The target is a putative AraC family transcriptional regulator from Paenibacillaceae, possibly just one domain of it.

Target sequence: MVLELQRYMEWRYSESITVRSLAAQVHLTPSYLIRLFKEHTGYTPGQYLLRIRLKAAARYLQESDLPIKAIAEKIGFNSIHYFTRRFKHQYGDSPASWRKKLVI

Starting nanobody, numbered sequentially along the chain: QVQLVESGGGLVQPGGRLRLSCAASGFILPPEVMQWYRQSPGTERELVAAIYTEDGETDYGDSVKGRFTISRDNAKTTVYLEMNSLKPEDTATYYCSAIADAEHYWGRGTQVTVSS

Predicted starting complex, target first:
């Protein structure tokens, strides 16, 4: 059940995914799904999705010349400011700075 | 059901001040960030201010920095925007926004009009 949702989120991370939509897929209440998902993974569904999206952002930064705003939109972020902050928390630098520091 | 309800908008003269409030309810998990956006007719919504729950850090749009202040109450259920030295260019619909568990939520907005 949780593993199945993890695979679904990894496949569709760029789409609108909500706790309510995930809970509906497995016939649980949103509150119960949050607890169950966190017990199994250590993250809420939203925290898990965020980690997937940020990892995808890192790949786009390495593999393309797409503008930061375009990357944020492509991976499912609605706020470039929130994306930039969360990326910095996870990777230690802003997306732009992190991309500049890549060494081949 | 998540609700974000803005209040405190109105008509004010240039150089004036207003305080906007956003009452938040219905979140299963607390918001990670609370924000104010604004939009004038014919333009895109722009970030005005943000406050982050984890560390209380704030961020501001360039056009309002030094004039506007975002804050929240101790229960983190109400977010404020203190607007000082208001200009006609600040005329817009102001929207409260929140991000919780990767979901982006919006209020209905409150109108601020700065005119002599």
């Amino acid at each position: 059940m949780v593993l199945e949702l993890q695979r679904y989120m990894e496949w569709r991370y760029s789409e609108s995914i909500t706790v309510r939509s995930l809970a509906a897929q497995v016939h649980l209440t949103p509150s119960y799904l949050i607890r169950l998902f966190k017990e199994h993974t250590g993250y809420t569904p939203g925290q898990y999705l965020l980690r997937i999206r940020l990892k995808a952002a890192a790949r786009y930064l390495q593999e393309s010349d797409l503008p930061i705003k375009a990357i944020a939109e492509k991976i499912g972020f609605n706020s470039i400011h929130y994306f930039t902050r969360r990326f910095k928390h996870q990777y230690g630098d802003s997306p732009a700075s992190w991309r500049k520091k890549l060494v081949i | 059901q998540v609700q974000l309800v803005e209040s405190g908008g109105g008509l004010v003269q240039p150089g004036g001040r207003l305080r906007l409030s956003c009452a938040a309810s219905g979140f299963i998990l607390p918001p990670e960030v609370m924000q104010w956006y604004r939009q004038s007719p014919g333009t895109e919504r722009e970030l005005v201010a943000a406050i982050y729950t984890e560390d209380g850090e704030t961020d501001y749009g360039d056009s309002v920095k030094g004039r506007f202040t975002i804050s929240r109450d101790n229960a983190k259920t109400t977010v404020y925007l203190e607007m000082n030295s208001l200009k006609p260019e600040d005329t817009a619909t102001y929207y409260c926004s929140a991000i919780a568990d990767a979901e982006h939520y919006w209020g209905r907005g409150t109108q601020v009009t700065v005119s002599s």

Every structure and binding change described here is a computational prediction, not an observation.

## Candidate 1: His104Tyr

With His104Tyr in the nanobody's CDR3, computed binding goes up. Histidine only rests against the target's loop residue Asn78, whereas tyrosine also hydrogen bonds to its backbone. The longer side chain probably brings a polar group within reach, and the substitution is kept.

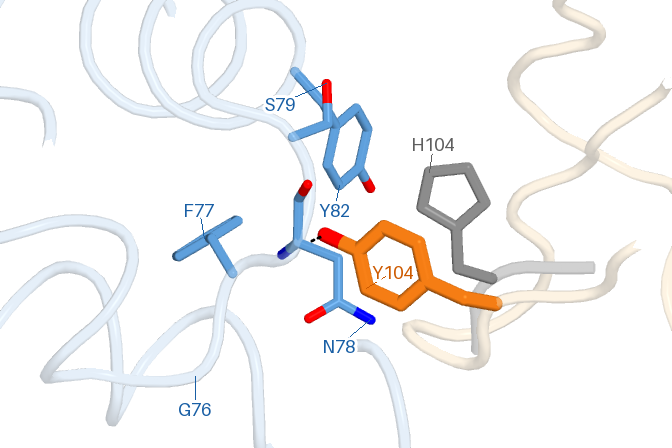
His104Tyr beside target Asn78 and Ser79, with the old side chain gray, the new one orange and target residues blue. Only one of the repeated predictions is pictured each time, with dashes for its possible hydrogen bonds; the discussion ignores those that don't recur across predictions.

## Candidate 2: Asp101Ala

Asp101Ala, also in CDR3, scores far below the best design so far. Aspartate hydrogen bonds to target Thr44 and the backbone of Gly46, near the start of a helix, where carboxylates often sit well. Alanine cannot make those bonds, and no reliable bound structure emerges. Asp101 stays.

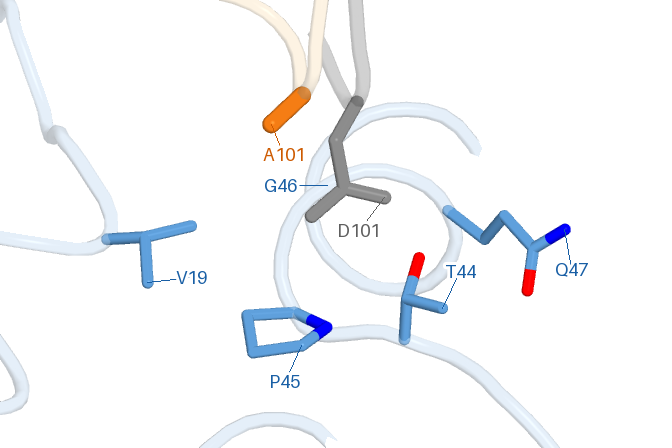
Asp101Ala with target Thr44, Pro45 and Gly46.

## Candidate 3: Tyr52Trp

The CDR2 substitution Tyr52Trp comes out ahead in the prediction and is carried forward. Tyrosine lies against target Arg85, while tryptophan spans both Arg85 and Tyr82. The broader ring appears to cover this helix better, although the binder's Val33 loses its own contact with Tyr82.

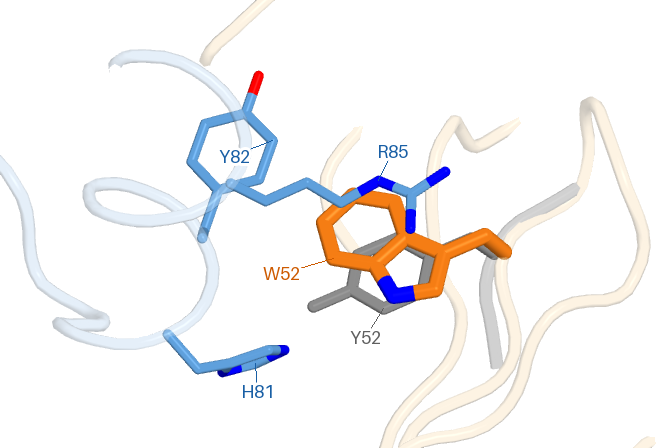
Tyr52Trp with target His81, Tyr82 and Arg85.

## Candidate 4: Glu32Gln

Glu32Gln in CDR1 sends computed binding sharply down and is dropped. In the best design so far, glutamate packs against target Tyr82, hydrogen bonds to it and forms a salt bridge with Arg86. Glutamine, similar in size but neutral, only grazes Tyr82, which suggests that the charge holds this side chain in place.

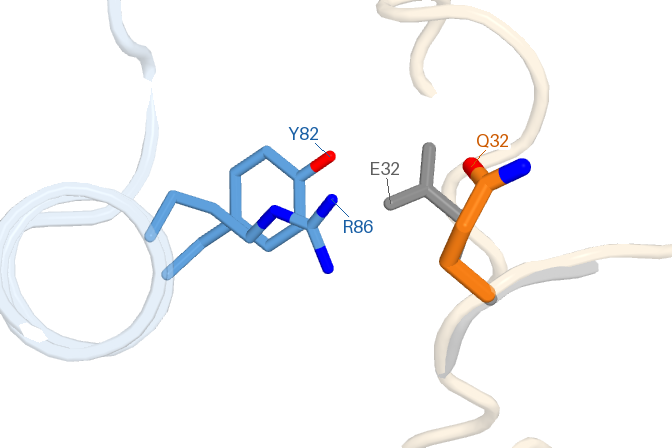
Glu32Gln with target Tyr82 and Arg86.

## Candidate 5: Asp59Asn and Tyr104His

Combining Asp59Asn in CDR2 with Tyr104His in CDR3 scores about level with the best design so far, and neither is kept. Position 59 loses a faint contact with target His81. His104 touches target Asn78 and Ser79 but lacks tyrosine's backbone hydrogen bond. Undoing the earlier gain might be expected to cost something, and the contacts do not explain why it doesn't here.

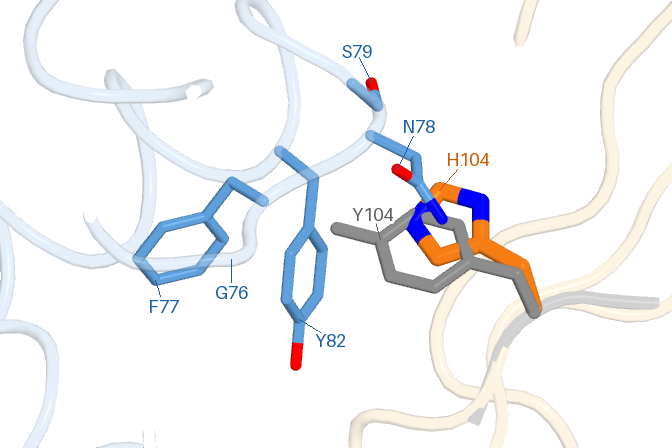
Tyr104His with target Phe77, Asn78 and Ser79.

## Candidate 6: Gln35Tyr

Gln35Tyr in CDR1 scores above the best design so far and takes its place. Glutamine hardly reaches target Ser79 and His81. Tyrosine hydrogen bonds to both and to the Tyr82 backbone, and packs against His81. The binder's Val33 also regains Tyr82 while Trp52 picks up His81, so the ring seems to fill a gap and settle its neighbors.

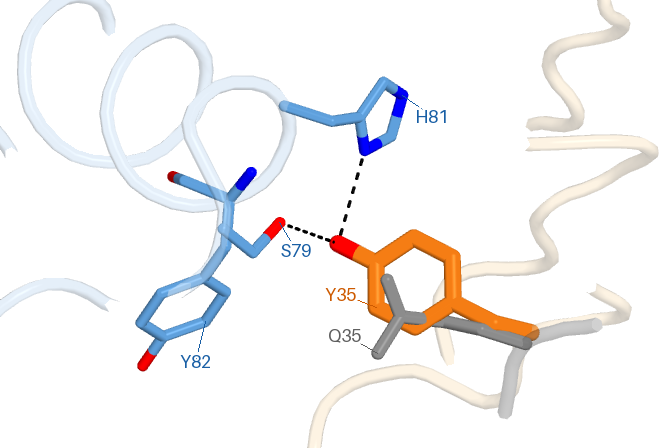
Gln35Tyr with target Ser79, His81 and Tyr82.

## Candidate 7: Glu32Gln

Made this time with Tyr35 present, Glu32Gln comes out behind in the prediction, though less severely than before. The salt bridge to target Arg86 and the hydrogen bond to Tyr82 disappear again, and the binder's Tyr35 loses its bond to target Ser79. Glu32 is retained.

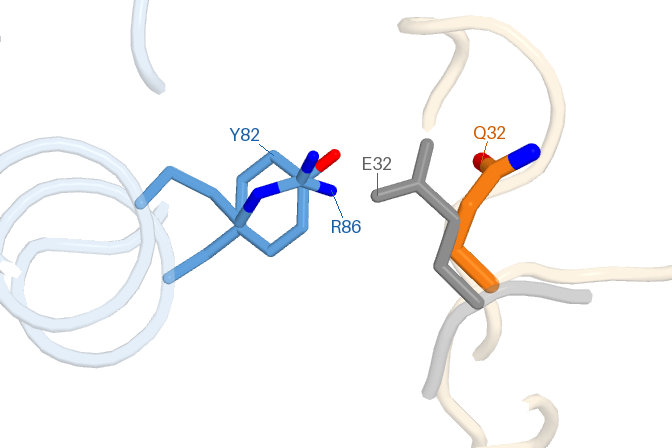
Glu32Gln with target Tyr82 and Arg86.

## Candidate 8: Glu32His and Tyr35Val

When Glu32His and Tyr35Val are made together in CDR1, computed binding goes down steeply, and both are discarded. The bound structure is too uncertain to read new contacts from. Histidine removes the negative charge facing target Arg86, and valine removes the ring and hydroxyl beside His81, but their effects cannot be separated.

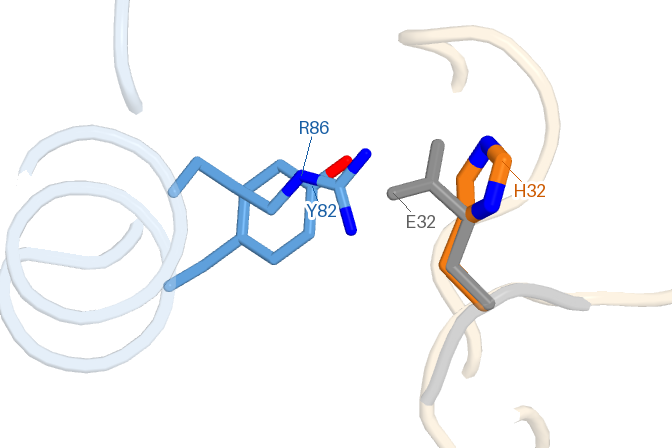
Glu32His with target Tyr82 and Arg86.

## Candidate 9: Ile28Leu

Ile28Leu in CDR1 leaves computed binding essentially unchanged and is not adopted here. Both isomers pack against target Ile34, so this hydrophobic contact seems indifferent to where the side chain branches.

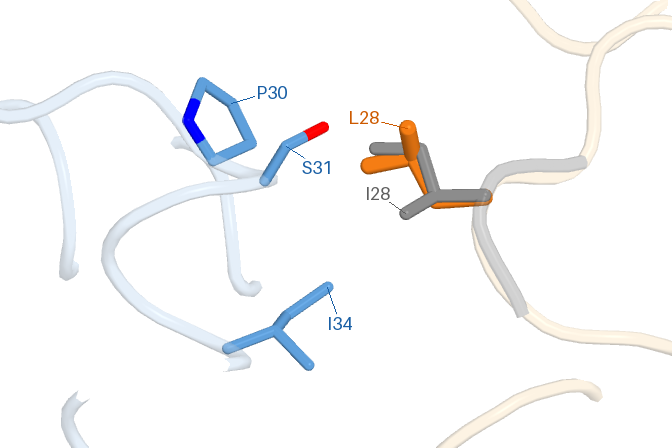
Ile28Leu with target Pro30, Ser31 and Ile34.

## Candidate 10: Asp101Leu

In the prediction, Asp101Leu comes out far behind and is rejected. Leucine touches target Val19 but cannot make aspartate's hydrogen bonds to Thr44 and Gly46. The binder's Leu29 also loses target Thr44, and Tyr35 its bond to Ser79. Similar bulk is apparently no replacement for the carboxylate.

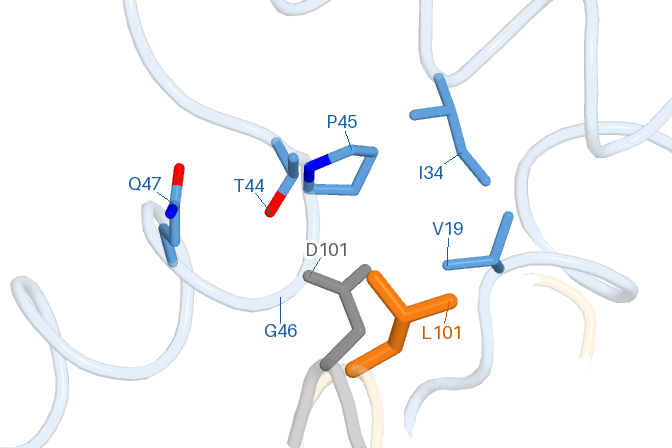
Asp101Leu with target Val19, Thr44 and Gly46.

## Candidate 11: Glu32Asp

Glu32Asp scores about the same as the best design so far, so glutamate stays. The shorter acid keeps the hydrogen bond to target Tyr82 and the salt bridge to Arg86, while its packing shifts from Tyr82 to Arg86. Set beside glutamine, this suggests that charge matters more than length here.

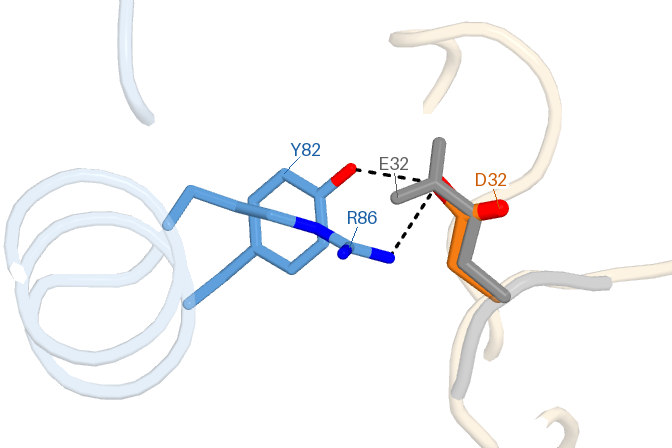
Glu32Asp with target Tyr82 and Arg86.

## Candidate 12: Ile28Leu and Ala102Ser

Pairing Ile28Leu in CDR1 with Ala102Ser in CDR3 takes computed binding up, and both are carried forward. Leu28 meets target Ile34 just as isoleucine does. Serine keeps alanine's packing against target Gly46 and adds a hydrogen bond to its backbone. Since Ile28Leu alone makes no clear difference, the new hydroxyl is the likely source of the gain.

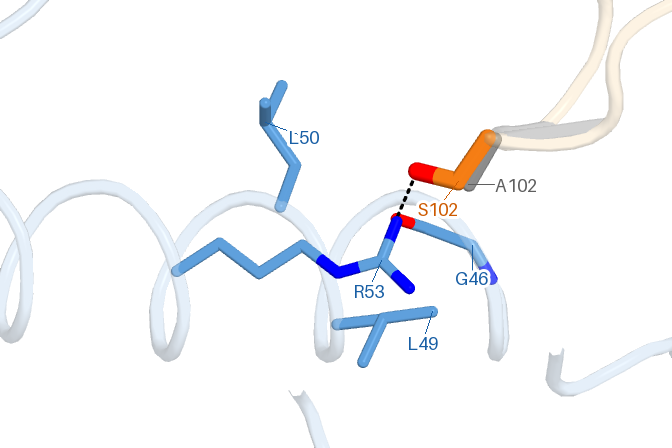
Ala102Ser with target Gly46, Leu49, Leu50 and Arg53.

## Candidate 13: Val33Asp

Val33Asp in CDR1 scores below the best design so far and is dropped. It trades packing on target Tyr82 for a salt bridge with Arg85, while the binder's Asp55 loses its own bridge to that arginine. Trp52 also loses its contact with Tyr82, and Tyr35 its bond to the Tyr82 backbone. The charge seems to unsettle an aromatic cluster merely to replace an existing ion pair.

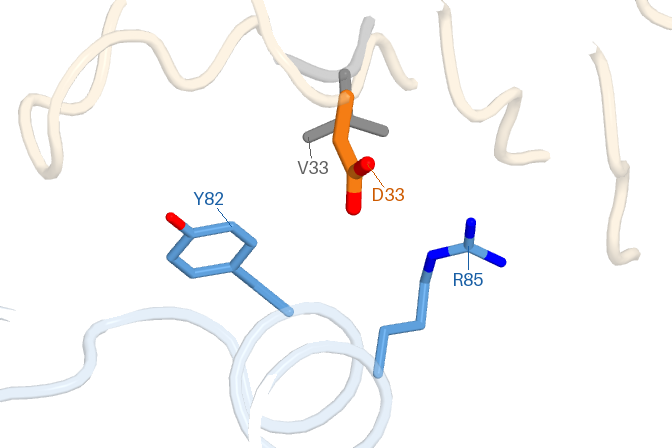
Val33Asp with target Tyr82 and Arg85.

## Candidate 14: Tyr35Gln

Computed binding goes down with the reversion Tyr35Gln, so tyrosine remains. In the best design so far, tyrosine packs on target His81 and hydrogen bonds to it and to the Tyr82 backbone. Glutamine only brushes Ser79 and His81, and the binder's Val33 slips off Tyr82, supporting the idea that the ring steadies its surroundings.

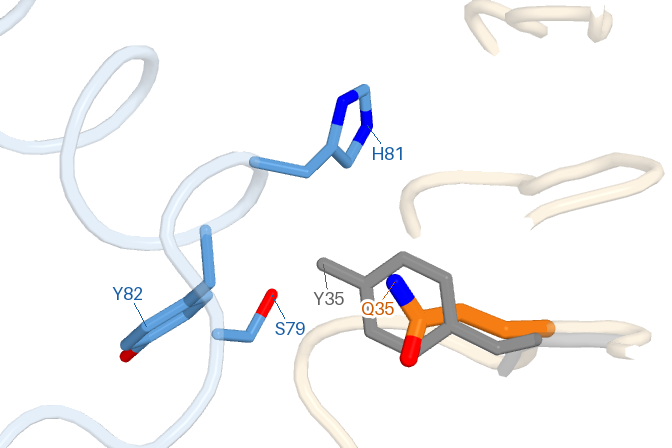
Tyr35Gln with target Ser79, His81 and Tyr82.

## Candidate 15: Glu103Gly and Tyr104Val

Together, Glu103Gly and Tyr104Val in CDR3 come out far behind in the prediction, and neither is kept. Glu103 lies against target Thr18 and hydrogen bonds to the Val19 backbone, whereas glycine makes no lasting contact. Valine still touches target Asn78 but loses tyrosine's backbone bond there and its packing on Phe77. Either substitution, or both, could be responsible.

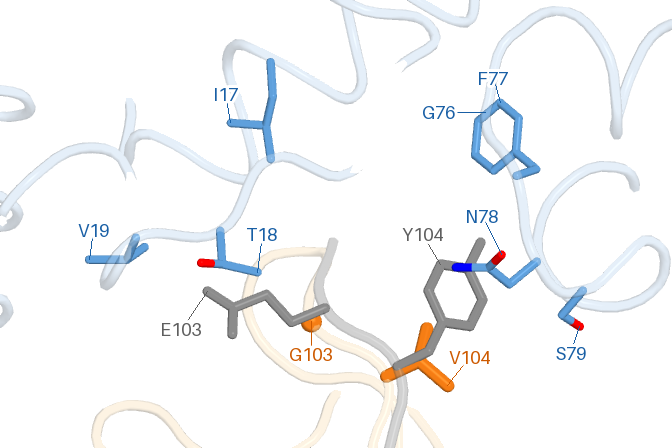
Glu103Gly and Tyr104Val with target Thr18, Val19, Phe77 and Asn78.

## Candidate 16: Asp101Tyr

Asp101Tyr scores far below the best design so far and is set aside. The ring lies against target Gly46 and Gln47 without aspartate's hydrogen bonds to Thr44 and Gly46, and the binder's Ser102 stops packing on Gly46. Tyrosine is probably too long to place its hydroxyl where the carboxylate sits.

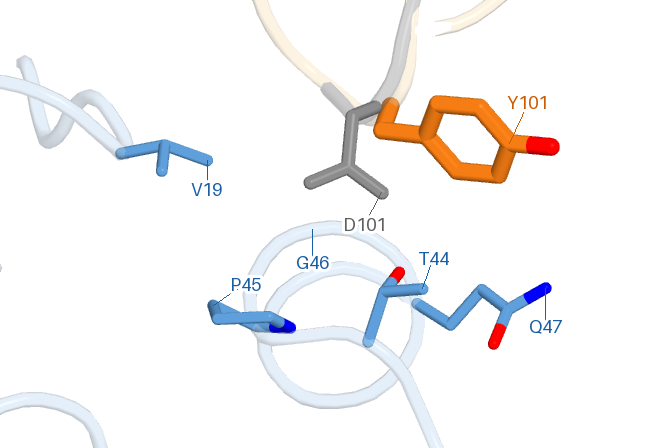
Asp101Tyr with target Thr44, Gly46 and Gln47.

## Candidate 17: Asp101His

With Asp101His, computed binding goes down, though less than with alanine, leucine or tyrosine. Histidine keeps a hydrogen bond to target Thr44 and packs against Gln47, but loses the bond to the Gly46 backbone. Preserving part of the polar network may explain the milder penalty. Asp101 stays.

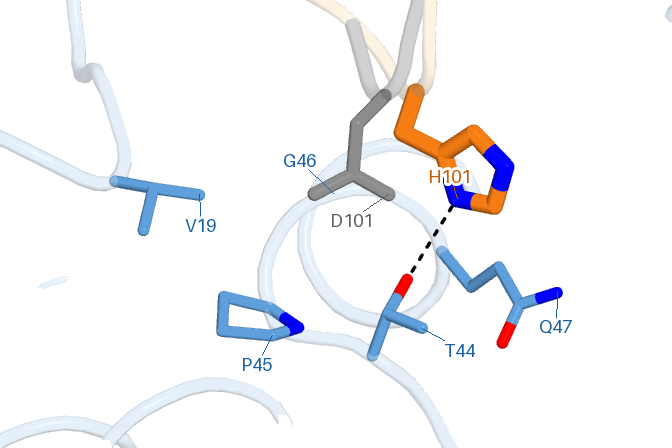
Asp101His with target Thr44, Gly46 and Gln47.

## Candidate 18: Asp55Leu

The CDR2 substitution Asp55Leu comes out roughly even in the prediction and is not kept. The salt bridge to target Arg85 goes, and leucine finds no stable partner. That bridge may be dispensable because the binder's Glu57 also pairs with Arg85.

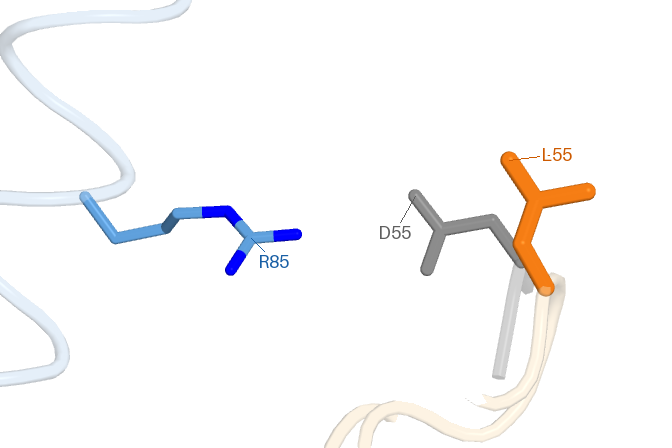
Asp55Leu with target Arg85.

## Candidate 19: Glu103Leu

Glu103Leu in CDR3 brings computed binding down sharply and is rejected. Leucine still packs against target Thr18 but cannot hydrogen bond to the Val19 backbone. The polar end of glutamate therefore seems to matter more than its packing.

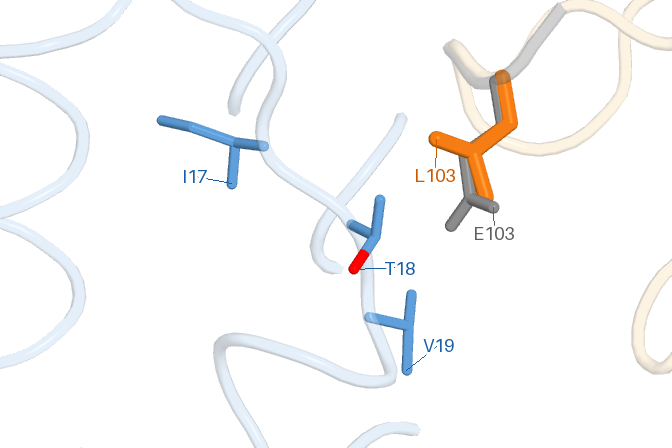
Glu103Leu with target Ile17, Thr18 and Val19.

## What the predictions favor

The best design overall is candidate 12, which carries Ile28Leu, Gln35Tyr, Tyr52Trp, Ala102Ser and His104Tyr. It scores far above the starting nanobody, and its interface is predicted with confidence.

Final sequence: QVQLVESGGGLVQPGGRLRLSCAASGFLLPPEVMYWYRQSPGTERELVAAIWTEDGETDYGDSVKGRFTISRDNAKTTVYLEMNSLKPEDTATYYCSAIADSEYYWGRGTQVTVSS

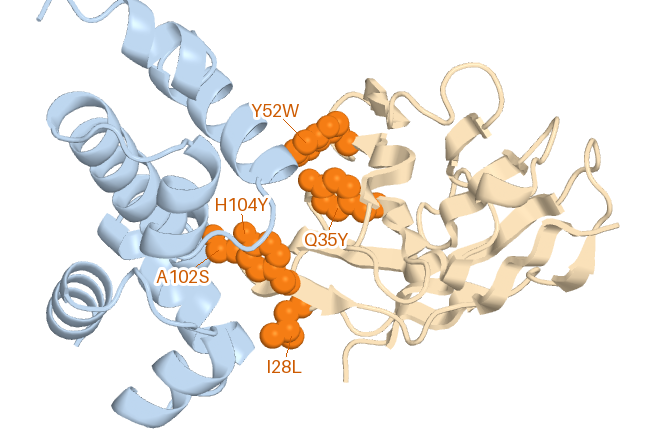
The final complex, with the target pale blue, the binder pale orange and side chains that differ from the start as orange spheres.

In CDR3, the predictions favor side chains that hydrogen bond to the target's backbone. Asp101 engages target Thr44 and Gly46, and every replacement tried scores below it. Glu103 reaches target Val19, and a small hydroxyl at binder position 102 suits Gly46. Tyrosine at 104 suits target Asn78, though its advantage over histidine is less certain.

Around the target helix bearing His81, Tyr82, Arg85 and Arg86, they favor large aromatics at binder positions 35 and 52, a nonpolar Val33, and an acid of either length at 32. Position 28 accepts leucine or isoleucine, and Asp55 appears replaceable.

The changes to avoid are removing the carboxylate at binder positions 32, 101 or 103, giving up the ring at 35, and putting an acid at 33, even though it offers a salt bridge.